# Mutating a minibinder against dihydrofolate reductase

The starting design was a helical minibinder of 67 residues, set against dihydrofolate reductase 1 from Haloarcula marismortui. Every structure, gain, loss and neutral result described here was computed rather than measured.

Target sequence: MTMIPDTELVLVVAADENNVIGLDGGVPWHYPEDVRQYKNRIAGHPIILGRRTFESMKPIPDCYTVVLTSDDRRSADSETVEYATTPQIAVEAAARAGASGAFAGDSAGADSSPPVTYVIGGEAVYDLFLPFAGRVFLSRIHEHNEGDRYFPDLGAEWTELSREPHDGFDVIEYEQASPRPLDDL

Starting binder: MNKGNLGKMTKEEKFEMFLEYYDKIEELAEKVKKDPSLKQELDDAEFLMQYYFPKFVLEFKDELYSQ

The binder's N-terminal loop ran along target P28 to H30, with L6 and G7 pairing with the target backbone. Helix 2 laid F47, L48, Y51 and Y52 on a largely hydrophobic surface around target V35, while binder D44 and E46 formed salt bridges to target K39 and K58. In helix 3, P54 rested on target G26.

Each mutant was made from, and compared with, the best design so far, called the baseline.

## Mutant 1

Changing K to Y at position 3, A to K at 29, Q to M at 50 and Y to F at 52 left predicted affinity about the same. The binder lost a salt bridge to target D167 and hydrogen bonds to the backbones of target K58 and Y31. New packing on target H30, P59 and P32 may have compensated. The baseline was kept.

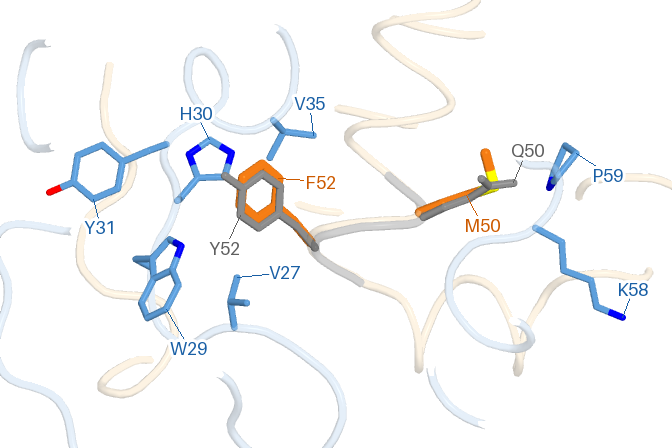
Y to F at 52 and Q to M at 50 (old side chains gray, new orange), with target Y31, V35, K58 and P59 in blue. The close-ups each come from a single predicted structure, whose polar contacts are dashed; some don't hold up in repeat predictions, and the text doesn't count them.

## Mutant 2

N to K at position 5 with Y to Q at 51 was predicted to destabilize the complex. In the loop, K5 replaced hydrogen bonds to target E143 and N145 with a salt bridge to E143. Binder Q51 hydrogen-bonded to target Y38 but no longer reached V27. The new polar contacts apparently did not repay the losses.

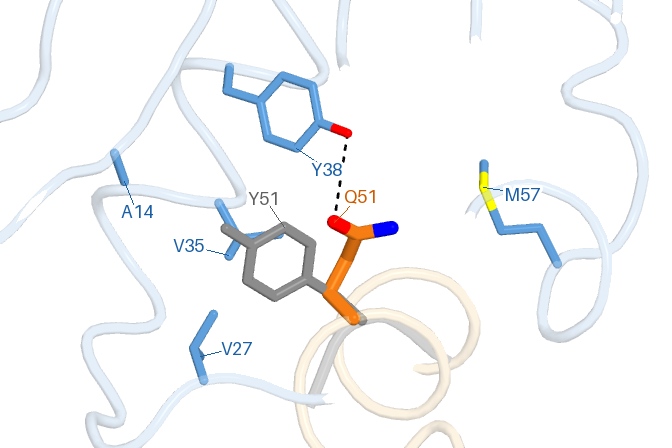
Y to Q at 51, with target V27, V35 and Y38.

## Mutant 3

M to S at position 1, L to D at 48 and P to T at 54 were together strongly disfavored by the calculation. No reliable binding arrangement emerged. Binder L48 had covered target P32 and V35, where burying a carboxylate would probably be costly, though the other mutations may have contributed.

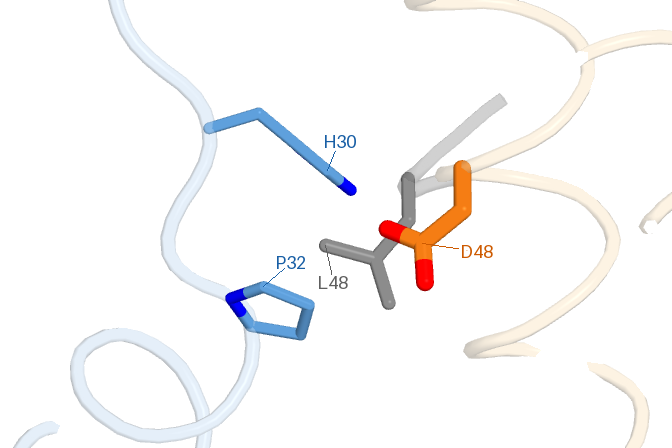
L to D at 48 near target H30 and P32, with the old binder superimposed on the new pose.

## Mutant 4

Combining K to R at position 3, L to Y at 48 and Y to N at 51 was expected to reduce affinity sharply. The binder could not be placed with confidence. Two side chains touching target V35 had changed size in opposite directions, possibly spoiling the fit of helix 2.

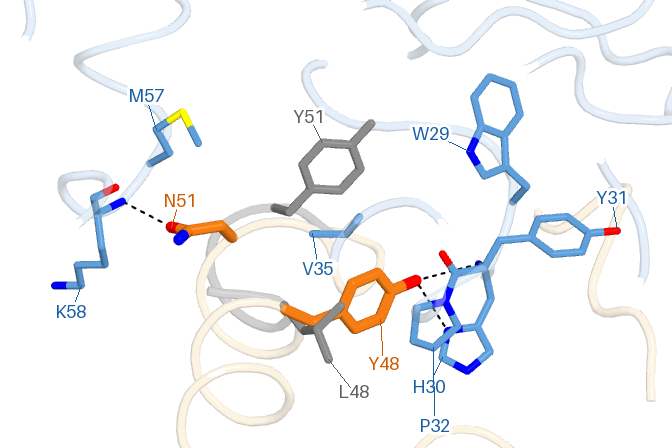
L to Y at 48 and Y to N at 51, with target H30, P32, V35 and M57.

## Mutant 5

G to K at position 4 with Y to F at 52 was predicted to stabilize the complex. Lacking the hydroxyl, binder F52 gave up a hydrogen bond to the target Y31 backbone, but kept its packing and added target P32. Binder K4, like the glycine, only grazed target W29 and H30. A less polar ring may suit this patch, although neither mutation was tested alone. Both entered the baseline.

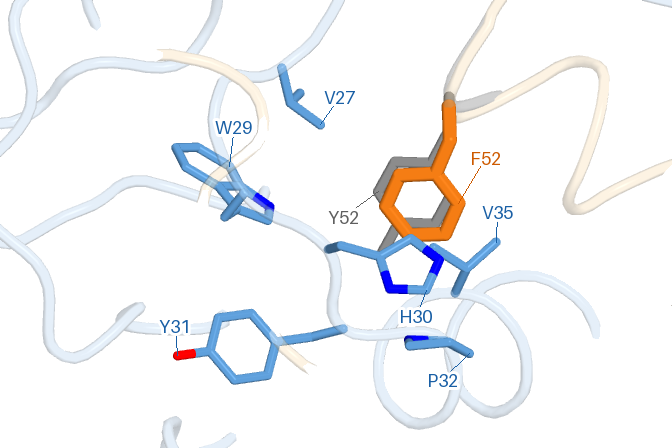
Y to F at 52, with target V27, H30, Y31, P32 and V35.

## Mutant 6

The calculation was indifferent to N to K at position 5, E to Q at 46 and Y to N at 51 together. Binder K5 lay against target E143, and N51 hydrogen-bonded to target Y38. At position 46, the salt bridge to target K58 became a hydrogen bond. Gains and losses may have cancelled, and the baseline stood.

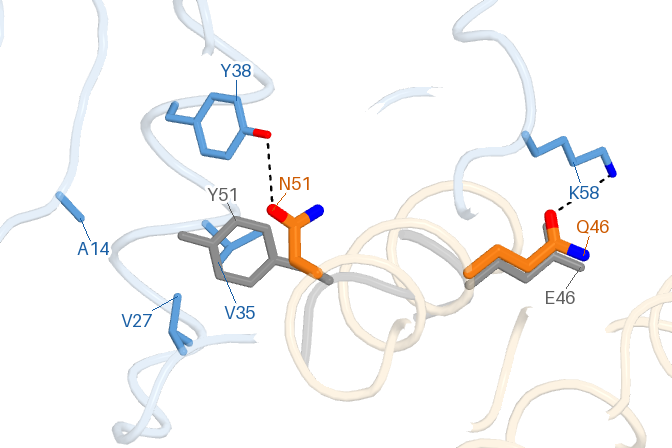
Y to N at 51 and E to Q at 46, with target V35, Y38 and K58.

## Mutant 7

K to L at position 3, L to V at 48 and Y to D at 51 were predicted to destabilize the complex greatly. The pose was too uncertain to interpret. Shortening binder L48 while placing a charge beside target V27 and V35 plausibly undermined the hydrophobic center.

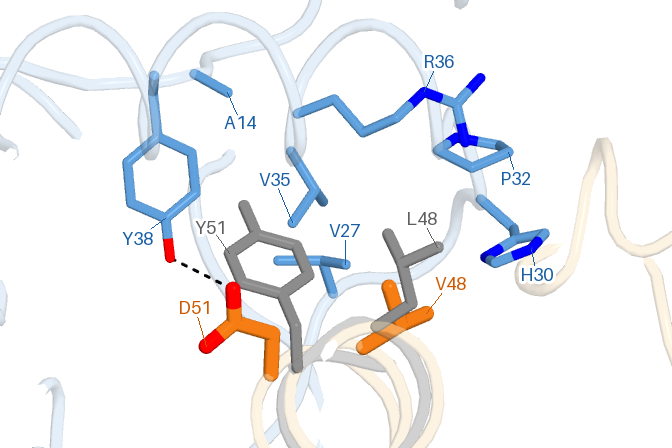
Y to D at 51 and L to V at 48, with target V27, P32, V35 and Y38.

## Mutant 8

The calculation disfavored N to M at position 5 paired with Y to W at 51. Binder M5 lost the hydrogen bonds to target E143 and N145. Despite its size, W51 missed target V27, and binder F47 lost contact with target Y38, suggesting that the larger ring fitted awkwardly.

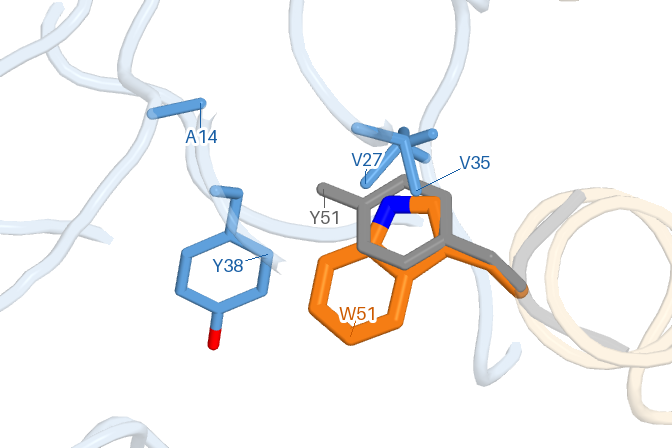
Y to W at 51, with target V27, V35 and Y38.

## Mutant 9

K to F at position 3, L to Y at 6, F to Q at 47 and F to M at 52 were expected to reduce affinity severely. No dependable pose was found. Binder L6, F47 and F52 had all packed extensively, so replacing them together probably removed important anchors.

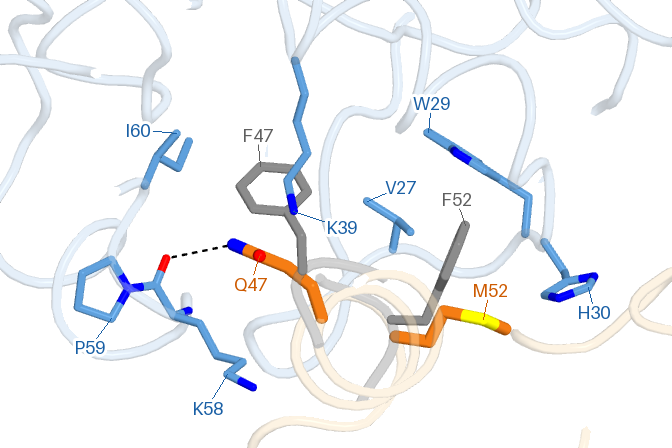
F to Q at 47 and F to M at 52, with target V27, H30, K39 and I60.

## Mutant 10

N to S at position 2, N to Y at 5 and F to W at 52 were heavily disfavored by the calculation. Tryptophan may have been too bulky for the site between target V27 and V35, but the binder's uncertain placement left the cause unresolved.

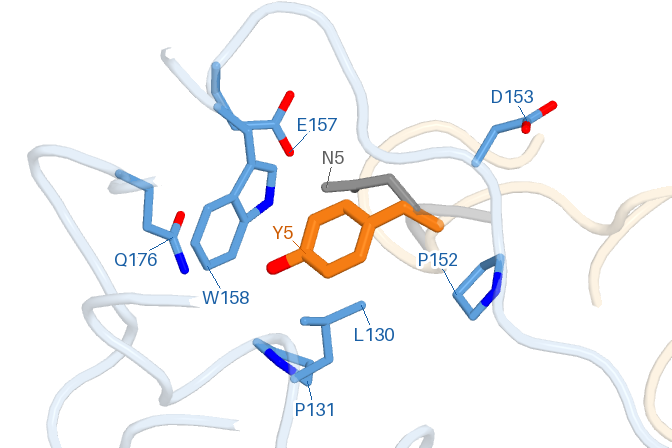
N to Y at 5 near target P131, D153 and W158, with the old binder superimposed on the new pose.

## Mutant 11

K to N at position 3, N to K at 5 and Y to N at 51 were expected to enhance affinity, and all were carried forward. Binder N3 exchanged the salt bridge with target D167 for a hydrogen bond to its backbone, and leaned on target Y31. K5 touched target E143, while N51 left target V27 and hydrogen-bonded to Y38. Mutant 6 shared the last two mutations, so the advantage presumably came from adding N3, retaining E46, or both.

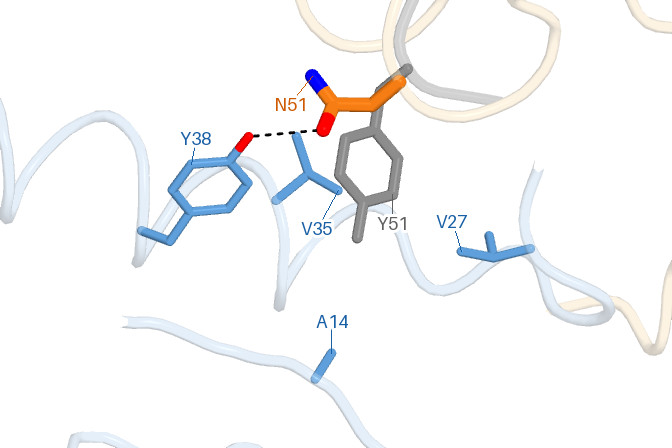
Y to N at 51, with target V27, V35 and Y38.

## Mutant 12

N to R at position 3, K to N at 5, N to Y at 51 and K to E at 55 were predicted to destabilize the complex slightly. Positions 5 and 51 regained their original contacts, and R3 traded target Y31 and D167 for a backbone hydrogen bond to H30. Binder E55 lost contact with target D24, perhaps through charge repulsion.

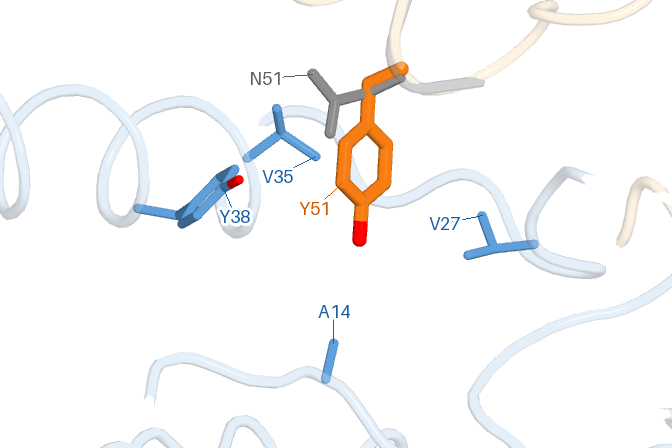
N to Y at 51, with target V27, V35 and Y38.

## Mutant 13

K to T at position 34 with E to Q at 46 was expected to reduce affinity. Position 34 had no lasting target contact in either form. Binder Q46 still touched target K58 but could not form the salt bridge. That loss was the likelier cause, and may also have masked a gain in mutant 6.

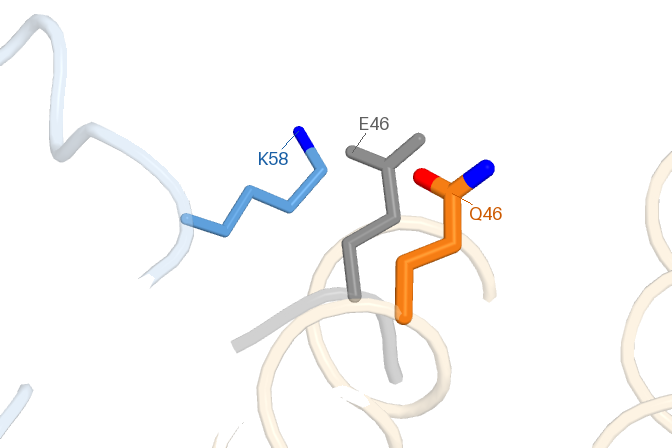
E to Q at 46, with target K58.

## Mutant 14

N to G at position 2, K to E at 24, E to Q at 26 and K to Q at 39 were slightly favored by the calculation and joined the baseline. G2 kept the backbone hydrogen bond to target H30, and the other three made no persistent target contact. Binder K61 gained a hydrogen bond to the target E55 backbone, but other contacts disappeared, leaving no clear explanation.

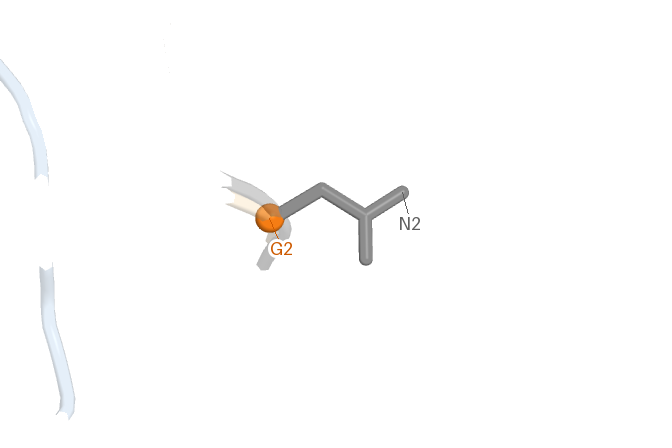
N to G at 2, with no target residue near enough to draw.

## Mutant 15

M to I at position 17, M to A at 49 and F to Y at 60 had no appreciable predicted effect and were not retained. Position 17, in helix 1, lost its packing on target H30, which therefore seemed dispensable. The other two never steadily engaged the target.

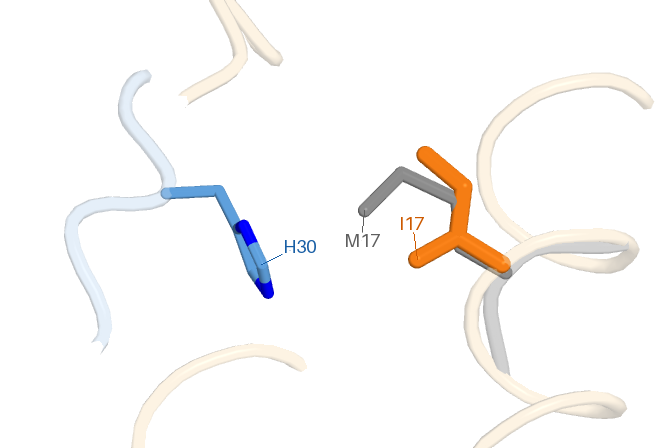
M to I at 17, with target H30.

## Mutant 16

K to N at position 5 with P to L at 54 was predicted to destabilize the complex greatly, and yielded no trustworthy pose. Because earlier baselines had tolerated N5, suspicion fell on position 54. Compact, rigid proline may fit against target G26 and shape helix 3 in a way leucine cannot.

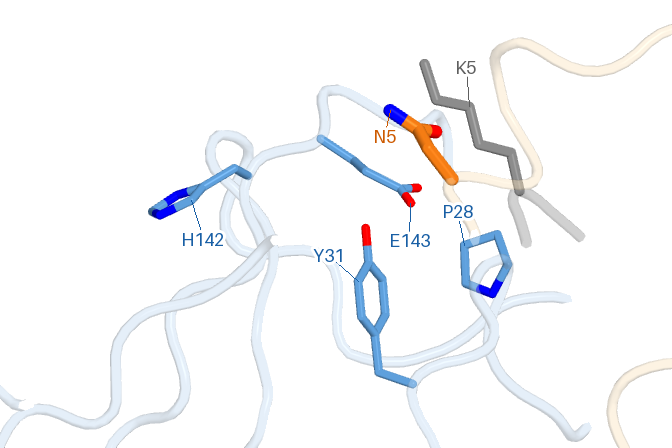
K to N at 5, with target P28, Y31, H142 and E143.

## The final design

Mutant 14 was the best overall, with a confidently predicted interface, and the calculation strongly favored it over the start. It combined the mutations of mutants 5, 11 and 14.

Final binder: MGNKKLGKMTKEEKFEMFLEYYDEIQELAEKVKKDPSLQQELDDAEFLMQNFFPKFVLEFKDELYSQ

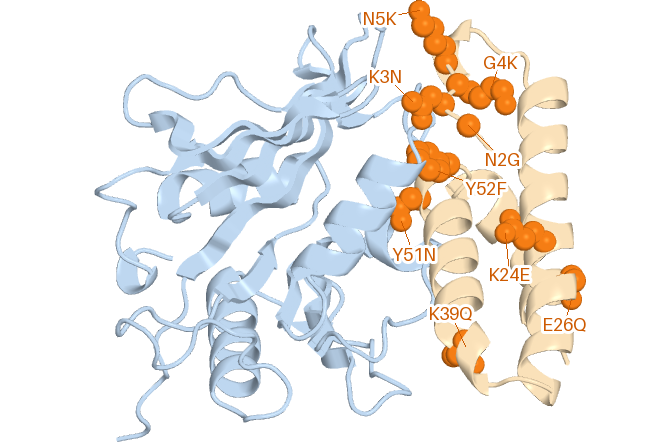
The final complex, with the target pale blue, the binder pale orange and side chains that differ from the start as orange spheres.

Against this target, the predictions favored a hydrophobic center of binder F47, L48 and F52 around target V35, bordered by acidic D44 and E46 facing target K39 and K58. Position 51 accommodated tyrosine or the small, polar asparagine, whereas mutants carrying glutamine, tryptophan or aspartate there fared worse. The preferred loop paired with the target backbone through K4, L6 and G7, with N3 reaching target D167, and P54 remained on target G26.

Since mutations always came in groups, these individual roles were inferred. Within that limit, the predictions argued against neutralizing binder E46, replacing L48 or P54, enlarging F52, or putting polar side chains at positions 47 and 48.